User: The target is small ribosomal subunit protein uS19: MARAVWKGPFVDPSLLKKIGKLKDQSTKKPIKTWARNSTITPDFVGISFLIHNGKKFIPITISDEMVGHKLGEFAPTRQFAGHTPADKKAAAEKTPASKPGEKK
The starting antibody Fv is: VH: QVQLVQSGAEMKKPGASVKVSCKASGYTFTSHLIHWVRQAPGQGLEWMGWIGPKYGKTNYAQKFQDWVTMTRDTSINTAYMELRLRSDDTAVYYCARQVSTPNGALLGDWGQGTLVTVSS VL: DIQMTQSPSFLSASVGDRVTITCRASQGIEAFFAWYQQKPGKAPKLLIYAVDYLHRGVPSRFGGSGSGTEFTLTISSLQPEDFATYYCQQHYSSPWTFGPGTKVEIK

Backbone model:
């Protein structure tokens, strides 16, 4: 259970356990999870997840800006059709708010 | 436009430390992890670790755990990598910005590199 | 640690050739996989992430494929500016590791 300043809505206890175990390991693998309603805490930063979207696992690596959001926001249930070349290209071009790709 | 500008080349002796800086611009510095990757002359790329600038969280490759310290100063948008040097640590040291997407992570923006030469 | 290997270590090809580079991981890495290009004296440049997504600004002659433990970079029509070393990379588990590189020279 987290006692950090961000303490807020639901944080899945099983995820906290898995994350705690990762810090004791020399090799840190992605965490598979169905806990889409879990809030992302600072302890999640830099950890890779495979988040189930109802059909398949979606890979994501947590960055600082994702803290406070829910895991499920990064594995939408209606994303499966978005794996076409056009959607992949659009997603690649949609860099985060920093917009480093203003030039091709 | 994202830029990562690194400090200049250094010449050091074994046992000394070097602190390489990486000044970020063109984005919100605290929103993205900064990785450090090195390349010995004529060799491939070796991942050293990352720092999350907002919370200061770090993750080091086990090889570097007792030798490297990564820090940042969010007031000047700068990440630092400090390494206690051994004779085999001559390399170009790069910083790189992580962007996370639903399909994983990318190191899409790299600094120009900092040559650190260790000679006795 | 996950070891990444590449083949070939070196290749020489003519402008216009189709070039294929293979990368193998010592265990399954899902889609936590990328390709980088590095020219002499320059920082690496991301080409492809998540196995087959082209990074912004990367020419369409570059393509990626693969799954599990075996991944391929293809350059469909080699250009003079493609002279470089190509590295694969996994970020499935810490530590992140790169392949040893494939040097491509223009014949």
């Amino acid at each position: 259970m987290a006692r950090a300043v961000w303490k807020g809505p639901f944080v899945d206890p099983s995820l906290l356990k898995k994350i705690g175990k990762l810090k004791d390991q020399s090799t840190k693998k992605p965490i598979k999870t169905w806990a889409r309603n879990s809030t992302i805490t600072p302890d999640f930063v830099g950890i890779s997840f495979l988040i189930h979207n109802g059909k398949k696992f979606i890979p994501i690596t947590i960055s600082d800006e994702m803290v406070g959001h829910k895991l499920g926001e990064f594995a939408p249930t209606r994303q499966f059709a978005g794996h076409t070349p056009a959607d992949k290209k659009a997603a690649a071009e949609k860099t985060p708010a920093s917009k480093p790709g203003e030039k091709k | 436009q994202v830029q990562l500008v690194q400090s200049g080349a250094e010449m050091k002796k074994p046992g000394a430390s070097v602190k390489v800086s990486c000044k970020a611009s063109g984005y919100t510095f605290t929103s993205h992890l900064i990785h450090w990757v090195r390349q010995a002359p004529g060799q491939g790329l070796e991942w050293m670790g990352w720092i999350g600038p907002k919370y200061g969280k770090t993750n080091y490759a086990q090889k570097f755990q007792d030798w490297v310290t990564m820090t940042r100063d969010t007031s000047i948008n700068t990440a630092y990598m400090e390494l206690r040097l051994r004779s085999d640590d001559t390399a170009v040291y790069y910083c790189a910005r992580q962007v996370s997407t639903p399909n994983g992570a990318l190191l899409g923006d790299w600094g120009q590199g900092t040559l650190v030469t260790v000679s006795s | 640690d996950i070891q990444m290997t590449q083949s070939p270590s070196f290749l020489s090809a003519s402008v216009g050739d189709r070039v294929t580079i293979t990368c193998r991981a010592s265990q399954g890495i899902e889609a936590f996989f990328a390709w980088y290009q590095q020219k002499p004296g320059k920082a690496p440049k991301l080409l492809i992430y998540a196995v087959d997504y082209l990074h912004r600004g990367v020419p369409s002659r570059f393509g990626g494929s693969g799954s599990g433990t075996e991944f391929t970079l293809t350059i469909s029509s080699l250009q003079p500016e493609d002279f470089a070393t190509y590295y694969c990379q996994q970020h499935y588990s810490s530590p992140w590791t790169f392949g040893p590189g494939t040097k491509v020279e223009i014949k």
How does it sit?

Advisor: All structures and outcomes here come from a model's predictions, with no experimental check. H: and L: mark the antibody's heavy and light chains, unprefixed residues are the target's, and numbering runs sequentially along each chain.

CDR-H1 and CDR-H2 cover the helical turns around Pro42 and Asp64 and the strand residues Val45 and Gly46. CDR-H3 meets Thr61 on another strand. In the light chain, L:Phe32 rests on Pro30, Ser48, Leu50 and Pro59, while CDR-L3 follows the Lys28–Pro30 loop.

User: What happens with aspartate in place of H:Ser31, methionine in place of H:Gln98 and threonine in place of L:Ser94?

Advisor: Predicted binding is improved, and this mutant becomes the incumbent. H:Asp31 lies against Glu65 as serine does. H:Met98 packs on Thr61, which glutamine only grazes. L:Thr94 keeps the backbone pairing with Lys28, adding packing and a side-chain hydrogen bond. The pose shifts, and H:Lys57 trades its bond to the Val45 backbone for a salt bridge with Asp43. No single mutation can be credited.

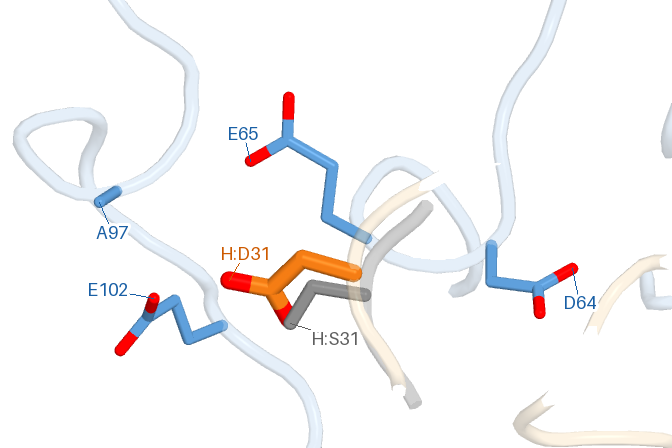
Aspartate in place of H:Ser31 near Asp64 and Glu65, with the old side chain gray, the new one orange and target residues blue. These views use one predicted model apiece and draw its polar contacts as dashes; some don't hold up in repeat predictions, and the text doesn't count them.

User: And leucine in place of H:Met98?

Advisor: That reduces predicted binding, so methionine stays. Leucine still packs on Thr61, but the antibody moves, losing the Asp43 salt bridge and the bond from H:Gln62 to Ser26. The flexible, unbranched methionine may fit this strand more easily.

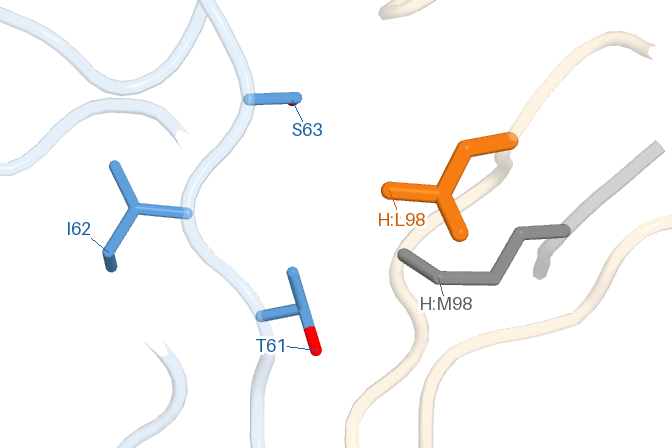
Leucine in place of H:Met98, with Thr61, Ile62 and Ser63.

User: What about lysine in place of H:Thr28, histidine in place of H:Gly52 and aspartate in place of L:Leu54?

Advisor: Predicted binding is greatly reduced, and none is kept. H:28 and L:54 have no steady target contact before or after. Histidine presses on Val45 and Asp64, where glycine barely reaches Asp64. H:Lys54 loses its backbone bond to Asp64, and H:Asp31 leaves Glu65 for the equally negative Asp64. Crowding by histidine is plausible, though not isolated here.

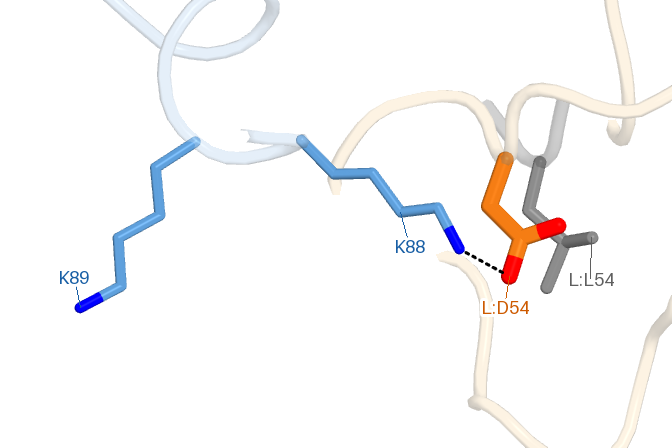
Aspartate in place of L:Leu54, with Lys88 and Lys89.

User: How does leucine in place of H:Gly52 fare alone?

Advisor: It greatly reduces predicted binding and is dropped. The model cannot place this mutant confidently, so there are no new contacts to read. Glycine probably lets CDR-H2 approach Asp64 too closely for a bulky side chain to fit.

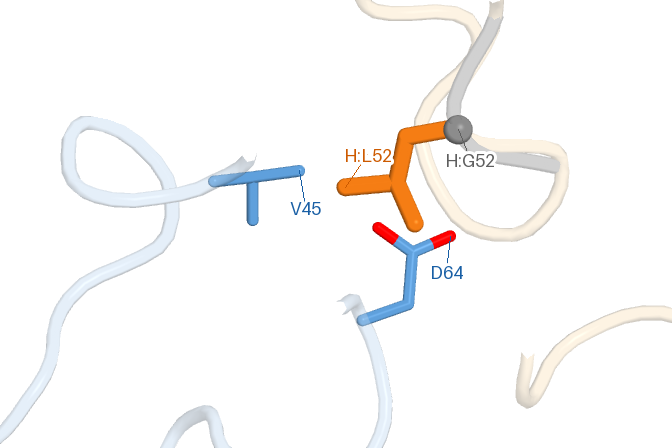
Leucine in place of H:Gly52, laid onto the incumbent's pose beside Val45 and Asp64.

User: Methionine in place of H:Lys57?

Advisor: Predicted binding is essentially unchanged, and the incumbent stands. Lysine packs on Pro42 and pairs with Asp43, whereas methionine only brushes these and Lys23. The salt bridge seems dispensable, perhaps because water competes for both charges.

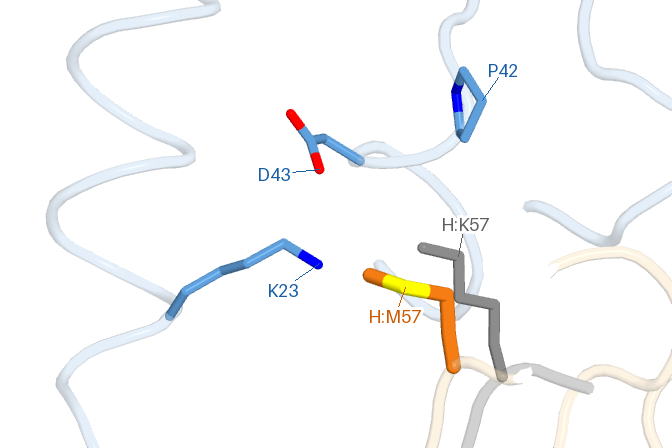
Methionine in place of H:Lys57, with Lys23, Pro42 and Asp43.

User: What does tyrosine in place of H:Asn103 do?

Advisor: It leaves predicted binding about unchanged, so asparagine remains. Both barely reach Pro59 from CDR-H3, and the ring finds no real packing. A slightly different contact appears elsewhere, from L:Thr94 to the Ser26 backbone, without evident benefit.

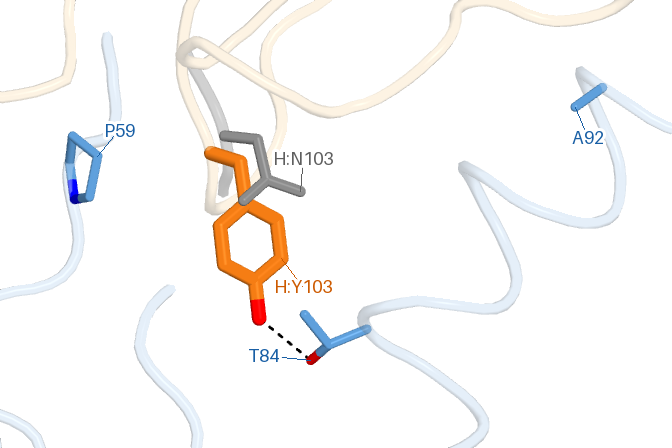
Tyrosine in place of H:Asn103, with Pro59, Thr84 and Ala92.

User: Suppose we have serine in place of H:Asp31, lysine in place of H:Tyr55 and valine in place of H:Ala105?

Advisor: Predicted binding is reduced, and the set is discarded. H:Ser31 makes backbone bonds to Ser63 and Glu65, and valine packs on Ile60 and Thr61, where alanine only skims Thr61. But H:Lys55 keeps just Pro42 from tyrosine's patch of Pro42, Asp64 and Val67, and the H:Lys54 bond to Asp64 goes. Losing the broad ring may outweigh the gains, though any of these mutations could contribute.

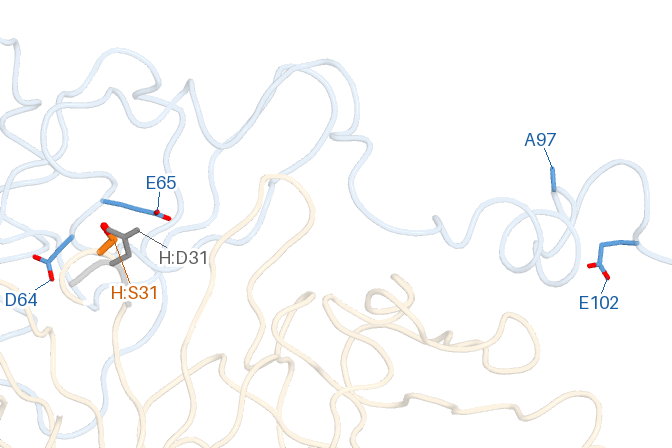
Serine in place of H:Asp31, near Asp64 and Glu65.

User: And tyrosine in place of H:Trp50?

Advisor: This improves predicted binding, giving a new incumbent. Tryptophan packs on Val45 and Gly46. Tyrosine gives up Val45 but stays on Gly46 and hydrogen-bonds to its backbone. Glycine leaves the strand's backbone accessible, which likely suits a ring tipped with a hydroxyl. As the pose adjusts, the H:Tyr55 backbone bonds to Asp64 and H:Asn59 bonds to Lys28.

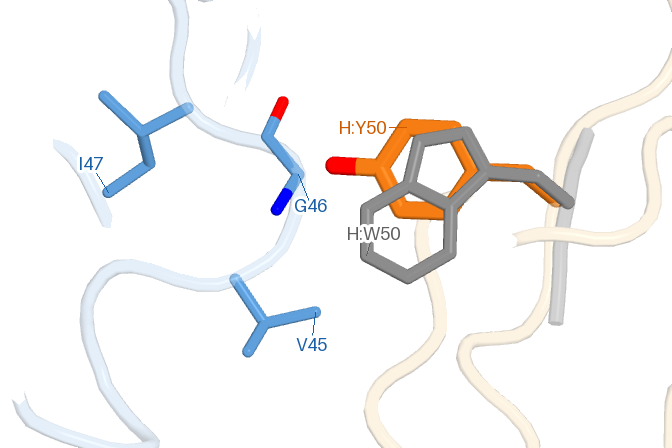
Tyrosine in place of H:Trp50, with Val45, Gly46 and Ile47.

User: What of isoleucine in place of H:Asp31, asparagine in place of H:Leu33 and lysine in place of L:Leu54?

Advisor: Predicted binding is sharply reduced, so the incumbent holds. Isoleucine removes a like-charge pairing with Glu65 and still packs there, but aspartate's backbone bonds to Ser63 and Glu65 disappear. Asparagine swaps leucine's packing on Ser63 for a bond to the Ile62 backbone. L:54 goes from grazing Pro96 to no steady contact. The disturbed CDR-H1 contacts are a likely cause, though neither mutation there is isolated.

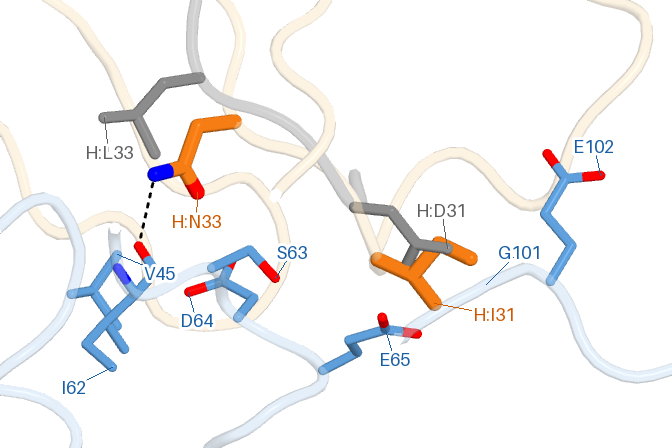
Isoleucine in place of H:Asp31 and asparagine in place of H:Leu33, with Ile62, Ser63, Asp64 and Glu65.

User: Tyrosine in place of H:Ala105?

Advisor: By itself it greatly reduces predicted binding, and alanine is retained. The ring packs on Thr61, which alanine hardly touches, but the pose changes and H:Leu33 comes off Ser63. Extra bulk here may prop the surfaces apart, which would also fit the valine mutant.

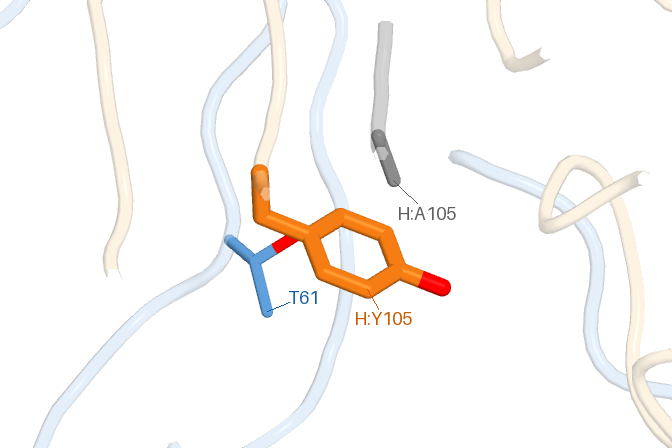
Tyrosine in place of H:Ala105, beside Thr61.

User: How about methionine in place of L:Phe32?

Advisor: Predicted binding is improved, and the mutation joins the incumbent. Of phenylalanine's contacts with Pro30, Ser48, Leu50 and Pro59, methionine keeps only Pro59. In the shifted pose L:Asp1 bonds to Thr27, while L:Thr94 loses its side-chain bond to Lys28. These contacts don't readily explain the gain; a flexible side chain may let the light chain settle better.

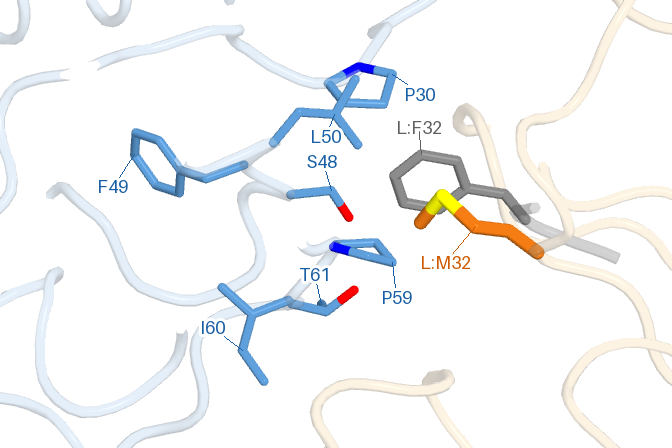
Methionine in place of L:Phe32, with Pro30, Ser48, Leu50 and Pro59.

User: What follows from tyrosine in place of H:Gly52, tryptophan in place of L:Tyr53 and glutamine in place of L:Leu54?

Advisor: Predicted binding is much reduced, and none carries forward. H:Tyr52 packs on Pro42, Val45 and Asp64 and bonds to Asp64, far more contact than glycine makes. Yet the antibody is displaced, with H:Asp31 leaving Glu65 and H:Leu33 leaving Ser63. L:53 moves from Lys99 to Lys88, and glutamine merely brushes Glu93. The light-chain mutations may contribute, but the result matches the other bulky replacements of H:Gly52.

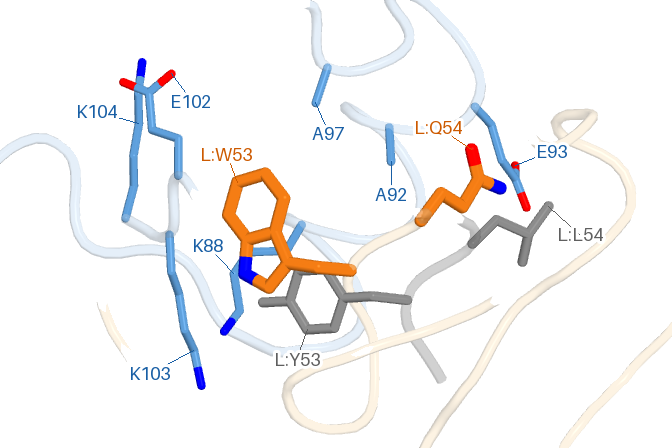
Tryptophan in place of L:Tyr53 and glutamine in place of L:Leu54, with Lys88, Ala92 and Glu93.

User: Proline in place of H:Thr30?

Advisor: Predicted binding is effectively unchanged, and threonine stays. Either residue only grazes Asp64, so this edge of CDR-H1 appears to tolerate proline's rigidity without profiting from it.

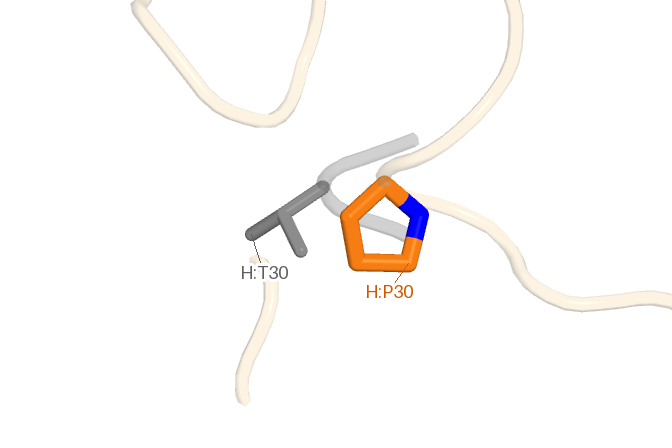
Proline in place of H:Thr30, with no target residue near enough to draw.

User: And proline in place of H:Leu33, phenylalanine in place of H:Met98 and lysine in place of L:Thr94?

Advisor: Together they greatly reduce predicted binding and are set aside. Proline still packs on Ser63, phenylalanine covers Ser63 as well as Thr61, and lysine keeps the Lys28 backbone pairing while reaching the Gly46 backbone. However, the pose shifts, taking H:Tyr55 off Asp64 and H:Lys57 off Val45. The local gains may cost CDR-H2 its fit, though the responsible mutation is unclear.

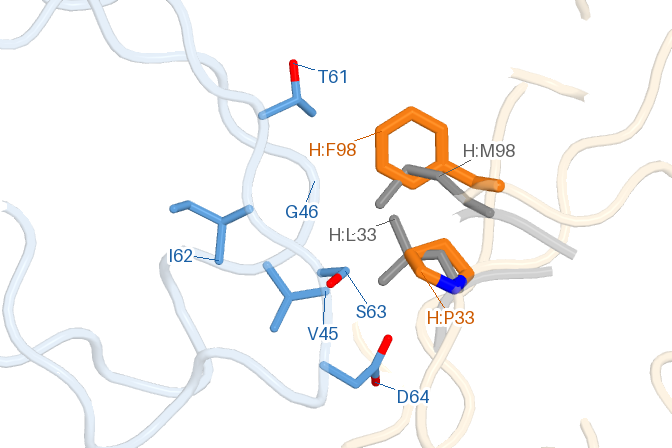
Proline in place of H:Leu33 and phenylalanine in place of H:Met98, with Thr61, Ile62 and Ser63.

User: Valine in place of H:Thr30?

Advisor: The incumbent remains, with predicted binding about unchanged. The pose moves, but valine, like threonine, scarcely touches Asp64. As with proline, the missing hydroxyl seems to matter little.

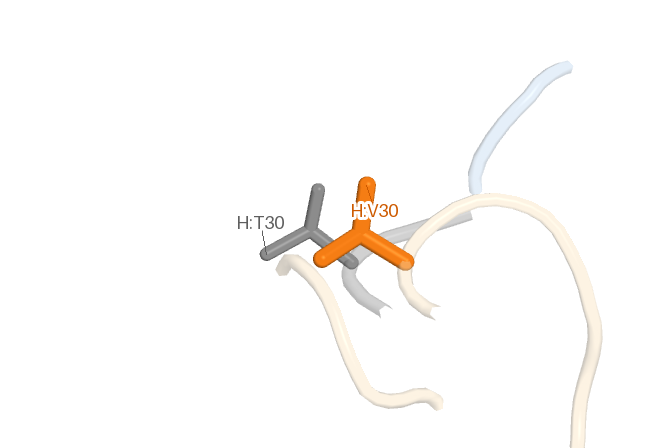
Valine in place of H:Thr30, with no target residue close enough to show.

User: Which design is best overall, and what does this target want?

Advisor: The best carries H:Asp31, H:Tyr50, H:Met98, L:Met32 and L:Thr94. Its predicted binding is greatly improved over the start, and its interface is modelled confidently.

Its sequence is: VH: QVQLVQSGAEMKKPGASVKVSCKASGYTFTDHLIHWVRQAPGQGLEWMGYIGPKYGKTNYAQKFQDWVTMTRDTSINTAYMELRLRSDDTAVYYCARMVSTPNGALLGDWGQGTLVTVSS VL: DIQMTQSPSFLSASVGDRVTITCRASQGIEAMFAWYQQKPGKAPKLLIYAVDYLHRGVPSRFGGSGSGTEFTLTISSLQPEDFATYYCQQHYSTPWTFGPGTKVEIK

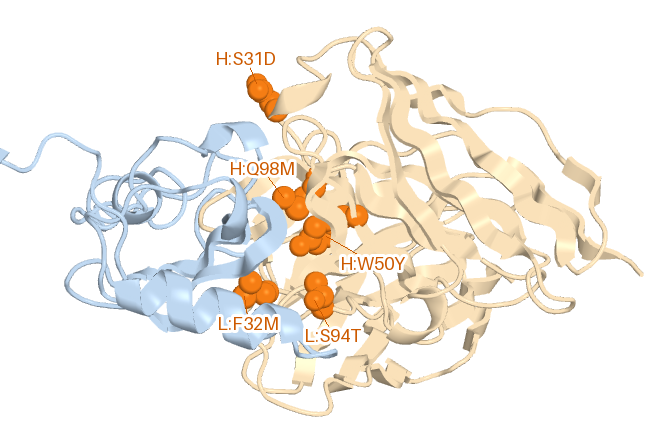
The whole final complex, with the target pale blue, the antibody pale orange and side chains that differ from the start as orange spheres.

The predictions favor a close fit along the target's backbone. Single mutations support tyrosine at H:50, bonding to Gly46, and flexible methionines at H:98 on Thr61 and L:32 on Pro59. They also favor keeping H:Gly52 near Asp64 and a small H:Ala105 near Thr61.

With less direct evidence, they favor H:Tyr55 across Pro42, Asp64 and Val67, H:Leu33 on Ser63, and backbone pairing from H:31 to Glu65 and L:94 to Lys28. The charge of H:Asp31 has no demonstrated benefit. H:30, H:57 and H:103 tolerate the replacements tried.

Avoid bulk at H:52 and H:105, and be wary of new contacts that pull CDR-H1 or CDR-H2 away from Ser63–Glu65. On this target, touching more residues often goes with weaker predicted binding.